# Nanobody design against a universal stress protein from Massilia sp.

Target sequence: MFKHILFPTDGSASSDIAAQSAMRFAKSIGAKITALHVLPAISPDCRAPGSQDTAAKCLLTVQHAAAEQGVPCDTLVARADDVHLAIVQAAFDKQCDLVVMSSRGLSDAPQSPPGSQTLRVLTHTQVPVLVFR

Starting nanobody, numbered sequentially like the target: QVQLQESGGGLVQAGGSLRLSCAASGSVSNIIEMGWYRQAPGKQRELLASIDSGGSIDYADSVKDRFTISRDNAKNTVYLQINSLKPEDTAVYYCNSETRGRPGVYLLYWGQGTQVTVSS

Structure prediction before any mutation:
């Protein structure tokens, strides 16, 4: 039984929709969620204005969805150019036993095929991955 | 992973001082930077000061004359001395850290915060 889900979000509309599904799933199995946002590695350091605000805004939407469903949720921010590596590292650091992802990245377009980050996570992680389309 | 615990907040009169502490535990050898932020109700979280593993320090212009960051490496603890406090300094003060993970990946951790309340 899965107990701790990592949910990466890029703040897109498709990611926000997937967050609702992730929370319903987490509630149904009694799991908690860590919401992850990944910033570019070459962005300004952690002192830069805007970078922390962007991450906080993306994560706030997921935290609100979790609160509505009564799902325990904490947050994590990573900096990396290879988003899939940040996801793998975050899952390890937080001892997550499942990664739940949206199939669509920053695109708002419905029915877009799964992004390359989802495929890279699937090929690089040792934990199960659940993809909402 | 790194855990951060802030302490030293409280109620203080205007013109007073407090020393905030942030103790780090866990994978502390991976920490490359620690910093202090604050968030007043209805406002965005604001960077105040940071110190990196090499000892380089940076301050926000708004607090540069009144706040001092320091570190005790033996205790894995970072301090923020906050002087000449004003009612507008009332906020929750947060510690954060940036830690090295696998190559090219850095993780940012936050403490739960400590309340500072400045009465006039």
């Amino acid at each position: 039984m899965f107990k701790h889900i990592l949910f990466p979000t890029d703040g897109s509309a498709s990611s926000d929709i997937a967050a609702q599904s992730a929370m319903r799933f987490a509630k149904s199995i009694g799991a908690k969620i860590t919401a992850l946002h990944v910033l570019p590695a070459i962005s300004p350091d952690c002192r830069a204005p805007g970078s922390q605000d962007t991450a906080a805004k993306c994560l706030l939407t997921v935290q609100h969805a979790a609160a509505e469903q009564g799902v325990p949720c904490d947050t994590l921010v990573a900096r990396a150019d290879d988003v899939h590596l940040a996801i793998v590292q975050a899952a390890f650091d937080k001892q997550c036993d499942l990664v739940v992802m949206s199939s669509r990245g920053l695109s708002d377009a419905p029915q877009s095929p799964p992004g390359s980050q989802t495929l890279r996570v699937l090929t690089h992680t040792q934990v199960p991955v659940l993809v909402f389309r | 992973q790194v855990q951060l615990q802030e302490s030293g907040g409280g109620l203080v009169q205007a013109g007073g001082s407090l020393r905030l502490s942030c103790a780090a535990s866990g994978s502390v050898s991976n920490i490359i930077e620690m910093g202090w932020y604050r968030q007043a109700p209805g406002k965005q979280r604001e960077l105040l000061a940071s110190i990196d593993s090499g000892g380089s320090i940076d301050y926000a212009d708004s607090v540069k004359d009144r706040f001092t960051i320091s570190r005790d490496n033996a205790k894995n603890t970072v301090y923020l001395q906050i002087n000449s406090l004003k009612p507008e300094d009332t906020a929750v003060y947060y510690c954060n850290s940036e830690t090295r993970g696998r190559p090219g990946v850095y993780l940012l951790y936050w403490g739960q915060g400590t309340q500072v309340t400045v009465s006039s």

All structures and changes in binding described here were computed, not measured.

## Trial 1

The first variant changed the binder's glutamate 33 to tryptophan, aspartate 58 to tyrosine, glutamate 98 to tyrosine and arginine 102 to isoleucine. Its predicted affinity sank below that of the starting design, which remained the running best. Glu33 in CDR1 and Glu98 in CDR3 had formed salt bridges with the target's Arg47 and Arg79, and their aromatic replacements offered only packing, a plausible cost. Ile102 preserved the arginine's contacts.

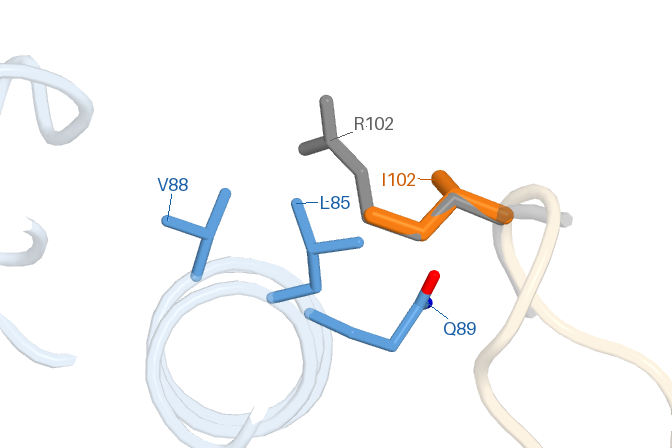
Arginine 102 to isoleucine near target Leu85 and Gln89, with the old side chain gray, the new one orange and target residues blue. Dashes in these pictures mark polar contacts in a single prediction; some don't hold up in repeat predictions, and the text doesn't count them.

## Trial 2

Changing isoleucine 32 to alanine in CDR1 tightened the modelled grip, giving a new running best. Neither side chain touched the target steadily, so any benefit was probably indirect. Elsewhere, the binder's Gln1 gained a backbone hydrogen bond to target Asp93, and its Leu107 reached target Leu76.

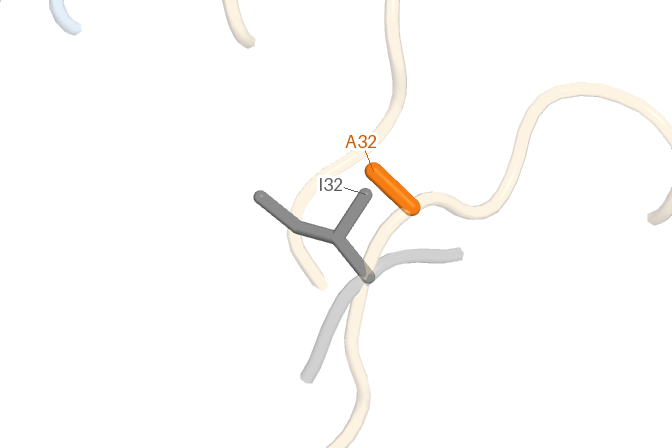
Isoleucine 32 to alanine, with no target residue close enough to draw.

## Trial 3

Once glutamate 33 to alanine, methionine 34 to isoleucine, arginine 102 to proline and leucine 108 to glutamate were in the sequence, predicted affinity was lower, and the set was dropped. Glu108 gained a salt bridge with target Arg79. However, Pro102, which lacks a backbone NH, lost the hydrogen bond to target Gln89 and the packing against Leu85. Those losses may have contributed.

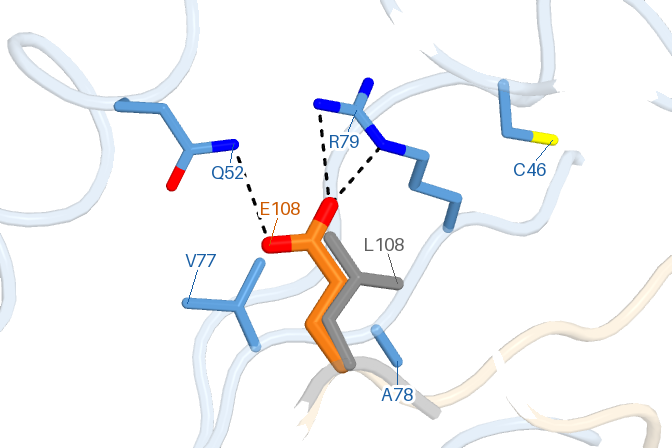
Leucine 108 to glutamate near target Gln52, Val77 and Arg79.

## Trial 4

When glutamate 33 to serine, glutamate 98 to leucine and leucine 107 to phenylalanine were introduced, computed binding weakened greatly, and the variant was rejected. Leu98 touched target Ile42 but left Arg79 without its salt bridge. Phe107 lost contact with target Asp93, while the binder's Val105 and Arg102 lost contacts with Gln89. The bulkier ring may have unsettled CDR3 against this helix.

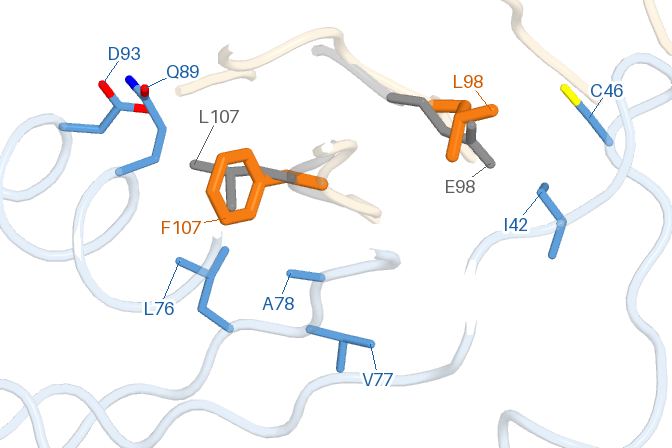
Leucine 107 to phenylalanine and glutamate 98 to leucine, with target Ile42, Leu76, Gln89 and Asp93.

## Trial 5

The tyrosine 106 to aspartate variant's predicted affinity fell below the running best, so tyrosine stayed. The backbone hydrogen bond to target Arg79 survived, but side-chain packing disappeared and no salt bridge replaced it. An unpaired charge beside the interface may have been costly, since it prefers full exposure to water.

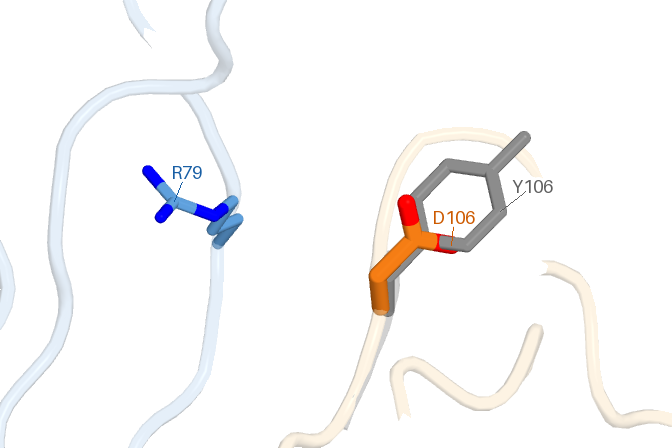
Tyrosine 106 to aspartate beside target Arg79.

## Trial 6

With glutamate 33 to serine alone, the modelled grip was no tighter or looser, and the running best stood. Glu33 had no steady target contact in this background, and neither did serine. This substitution alone was therefore unlikely to explain trial 4.

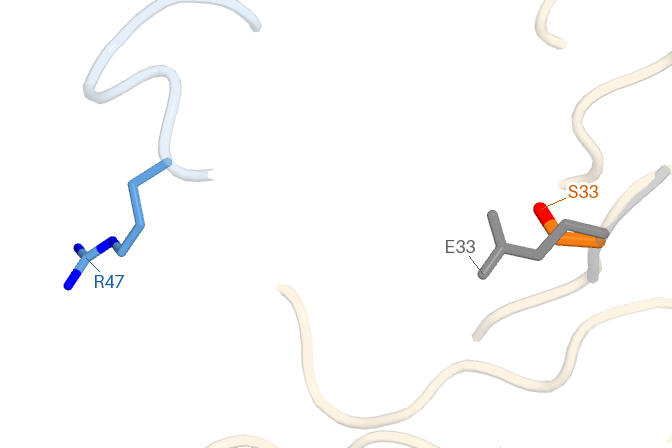
Glutamate 33 to serine near target Arg47.

## Trial 7

Once glutamate 33 to aspartate, glycine 101 to phenylalanine, arginine 102 to serine and leucine 107 to proline were in place, predicted affinity was far lower, and all were discarded. No reliable bound arrangement emerged, so new contacts could not be read. Leu107 had nestled among target Leu76, Ala78, Gln89, Ala90 and Asp93, and proline might have both underfilled that site and distorted the backbone.

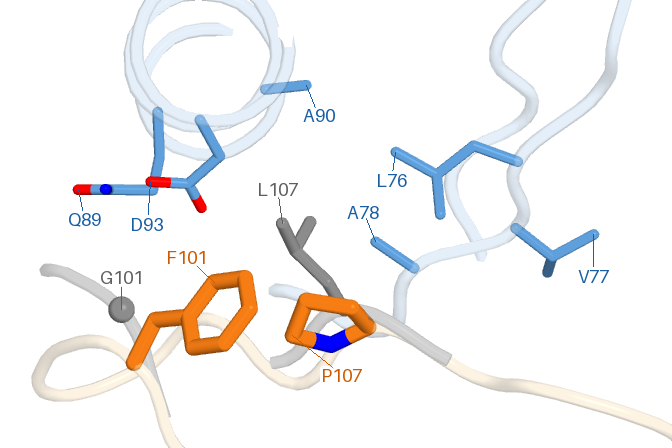
Leucine 107 to proline and glycine 101 to phenylalanine, with target Leu76, Ala78, Gln89 and Asp93.

## Trial 8

Introducing glycine 104 to aspartate, tyrosine 106 to tryptophan, leucine 107 to tyrosine and tyrosine 109 to lysine weakened computed binding sharply, leaving the running best unchanged. Trp106 kept the old contacts, and Tyr107 added hydrogen bonds to target Ala90 and Asp93. Lys109, however, lost both the packing on target Leu76 and the hydrogen bond to Asp93. Asp104 also lay near target Asp81, where like charges could have repelled.

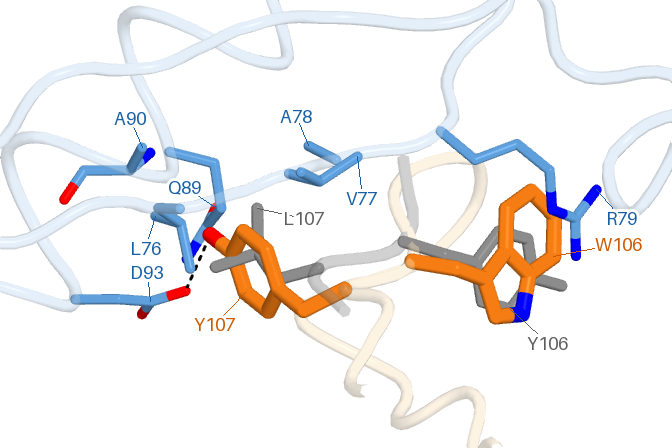
Leucine 107 to tyrosine and tyrosine 106 to tryptophan, with target Leu76, Arg79, Ala90 and Asp93.

## Trial 9

The next variant carried serine 50 to glutamate, valine 105 to leucine, leucine 107 to valine and tyrosine 109 to threonine. Its predicted affinity dropped far below the running best, and it was set aside. The complex could not be modelled with confidence. Val105 had rested against target Ala80, Leu85, Ala86 and Gln89, and resizing it together with residues 107 and 109 probably spoiled the hydrophobic fit.

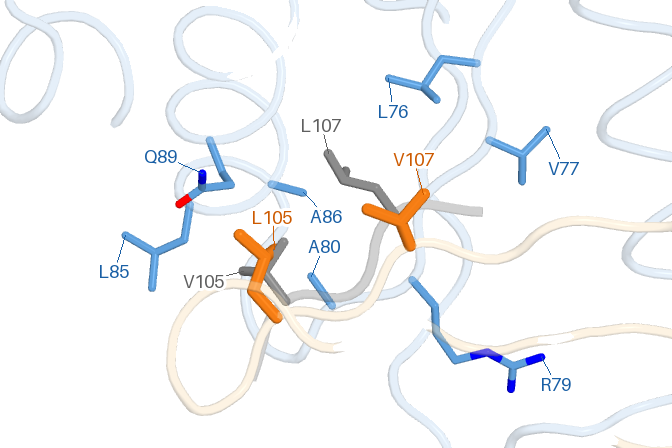
Valine 105 to leucine and leucine 107 to valine, with target Leu76, Leu85, Ala86 and Gln89.

## Trial 10

With glycine 101 to alanine, arginine 102 to leucine and proline 103 to threonine, the modelled grip was about as tight as before, and none was kept. Ala101 packed against target Gln89, while Leu102 lost steady contact and Thr103 only grazed the helix. This stretch of CDR3 appeared tolerant, although gains and losses may have cancelled.

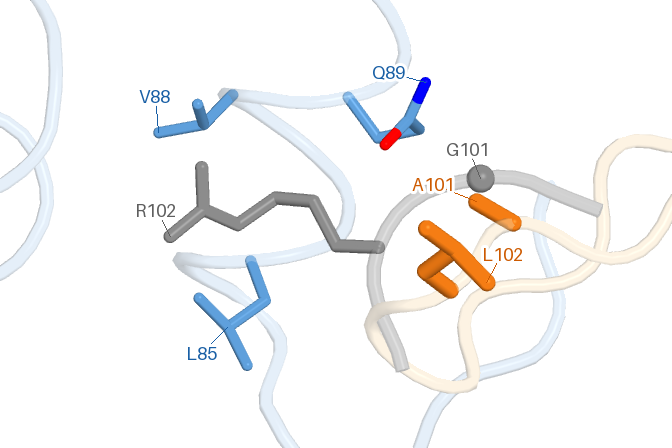
Arginine 102 to leucine and glycine 101 to alanine near target Leu85 and Gln89.

## Trial 11

Once serine 50 to arginine, leucine 107 to glutamate and tyrosine 109 to phenylalanine were in the sequence, predicted affinity was lower, so the running best held. Glu107 retained only the target's Leu76 as a packing partner and brought negative charge close to Asp93. Phe109, lacking a hydroxyl, lost its hydrogen bond to that same aspartate. Either could have hurt, whereas Arg50 made no steady contact.

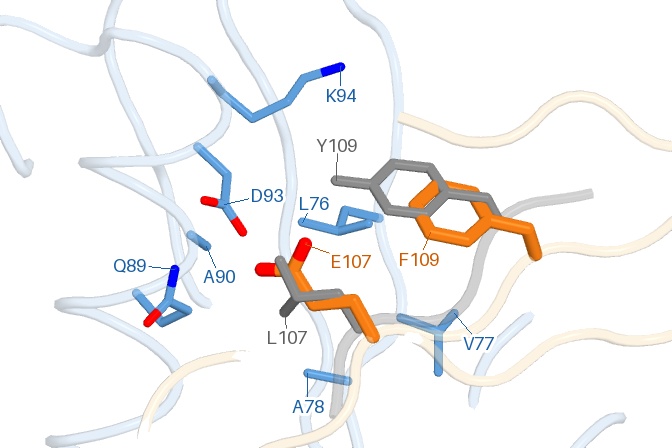
Leucine 107 to glutamate and tyrosine 109 to phenylalanine near target Leu76 and Asp93.

## Trial 12

When leucine 108 to valine was introduced, computed binding stayed about the same, and leucine was retained. Valine kept the backbone hydrogen bond and packing with target Val77 but no longer reached Ala78 or Arg79. That extra hydrophobic reach apparently mattered little.

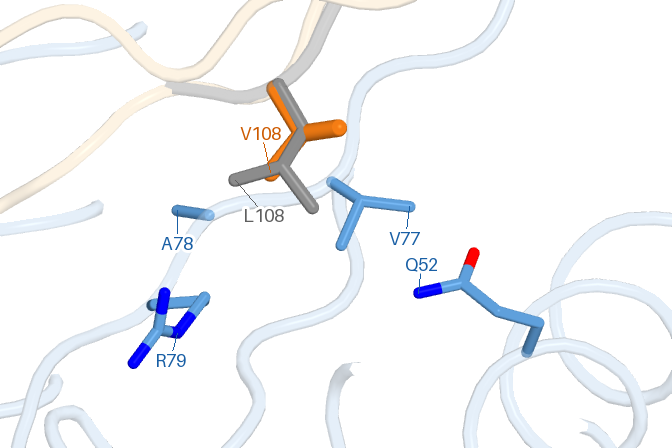
Leucine 108 to valine beside target Val77, Ala78 and Arg79.

## Trial 13

The tyrosine 106 to leucine variant's predicted affinity stayed level with the running best, which it did not replace. Like aspartate in trial 5, leucine kept the backbone bond to target Arg79 and lost the packing. The comparison suggested that aspartate's charge or polarity, more than the missing ring, had caused the earlier decline.

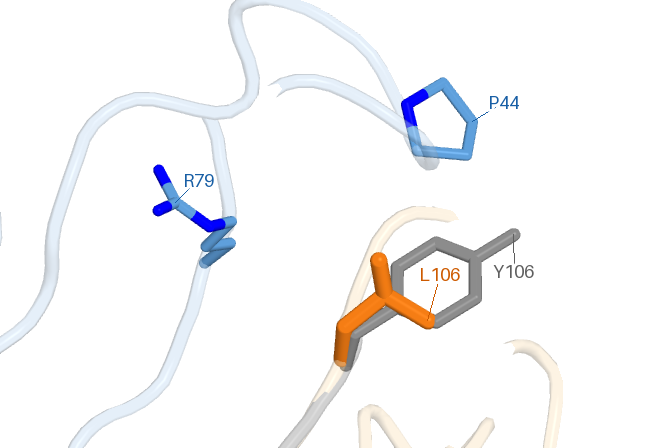
Tyrosine 106 to leucine near target Pro44 and Arg79.

## Trial 14

Combining glutamate 98 to leucine, glycine 101 to methionine, proline 103 to glycine and leucine 108 to glutamate tightened the modelled grip, and this became the running best. Leu98 gave up the salt bridge to target Arg79, but Glu108 supplied one while keeping its backbone bond to Val77. Met101 added packing against target Gln89 and Asp93. Leu98 and Glu108 had each appeared in a rejected set, so their pairing may have mattered, though no variant isolated it.

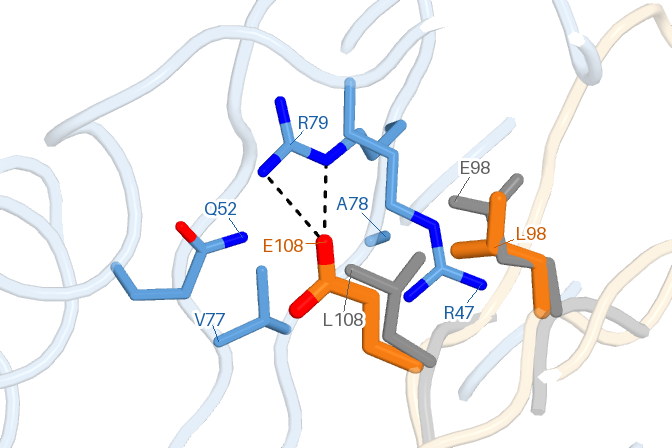
Leucine 108 to glutamate and glutamate 98 to leucine, with target Arg47, Val77 and Arg79.

## Trial 15

Once glutamate 33 to serine, methionine 34 to isoleucine and aspartate 52 to threonine were added, predicted affinity was higher, and all were carried forward. Glu33 had by then regained its salt bridge with target Arg47, which serine exchanged for hydrogen bonds. Thr52 in CDR2 packed against target Asp45, where aspartate had made no steady contact. The binder's Ala32 and Leu98 also reached target Pro44 and Ile42, suggesting a closer fit along this loop.

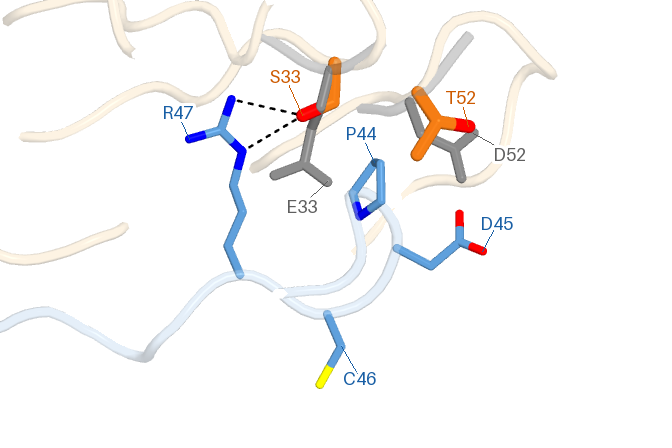
Glutamate 33 to serine and aspartate 52 to threonine, with target Pro44, Asp45 and Arg47.

## Trial 16

When isoleucine 34 to tryptophan, methionine 101 to lysine and tyrosine 109 to asparagine were introduced, computed binding weakened greatly, and the variant was rejected. Lys101 gained a salt bridge with target Asp93, but Asn109 lost the tyrosine's contacts with Leu76 and Asp93. Trp34 made no steady contact, and the binder's Ala32 and Tyr37 lost their hold on target Pro44 and Arg47. Losses in both regions probably outweighed the new charge pair.

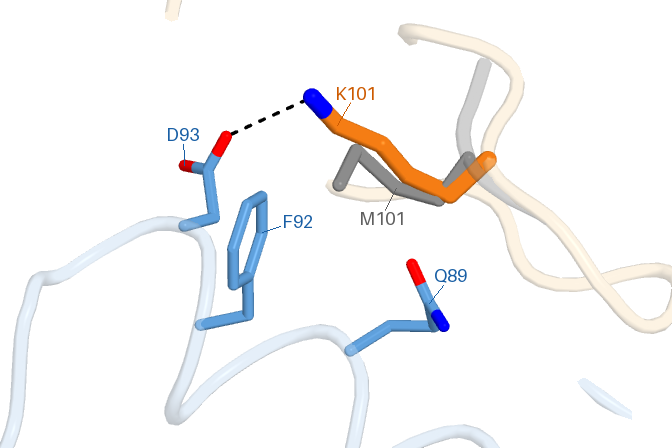
Methionine 101 to lysine near target Gln89, Phe92 and Asp93.

## What the predictions favor

The best design combined the substitutions from trials 2, 14 and 15. Its interface was modelled confidently, and it was predicted to bind far better than the start.

Final sequence: QVQLQESGGGLVQAGGSLRLSCAASGSVSNIASIGWYRQAPGKQRELLASITSGGSIDYADSVKDRFTISRDNAKNTVYLQINSLKPEDTAVYYCNSLTRMRGGVYLEYWGQGTQVTVSS

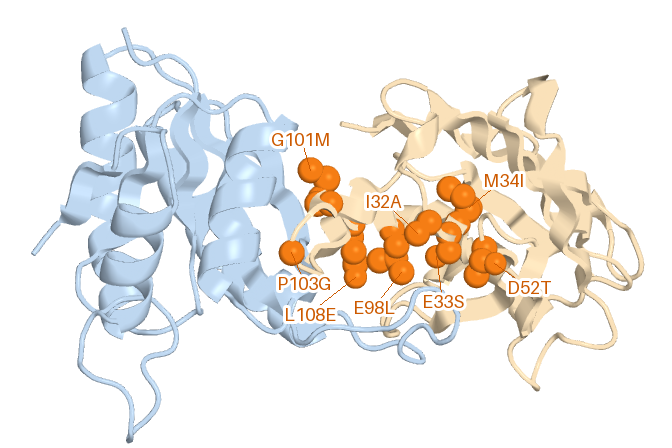
The final complex, with the target pale blue, the binder pale orange and side chains that differ from the start as orange spheres.

The predictions favored a CDR3 that paired through its backbone at 106 and 108 with the target strand at Arg79 and Val77. Binder Val105 and Leu107 supplied aliphatic packing against that strand and the neighboring helix, while Tyr109 covered target Leu76 and hydrogen-bonded to Asp93. Every variant altering these three residues fared worse, though always alongside other substitutions.

The best design also offered target Arg79 an acidic partner at 108, and the helix a hydrophobic methionine at 101. Small, uncharged side chains at 32, 33 and 52 met the target loop from Pro44 to Arg47.

The predictions argued against aspartate at 106 and, less directly, against acid or aromatic bulk at 107, losing Tyr109, or leaving target Arg79 without a salt bridge.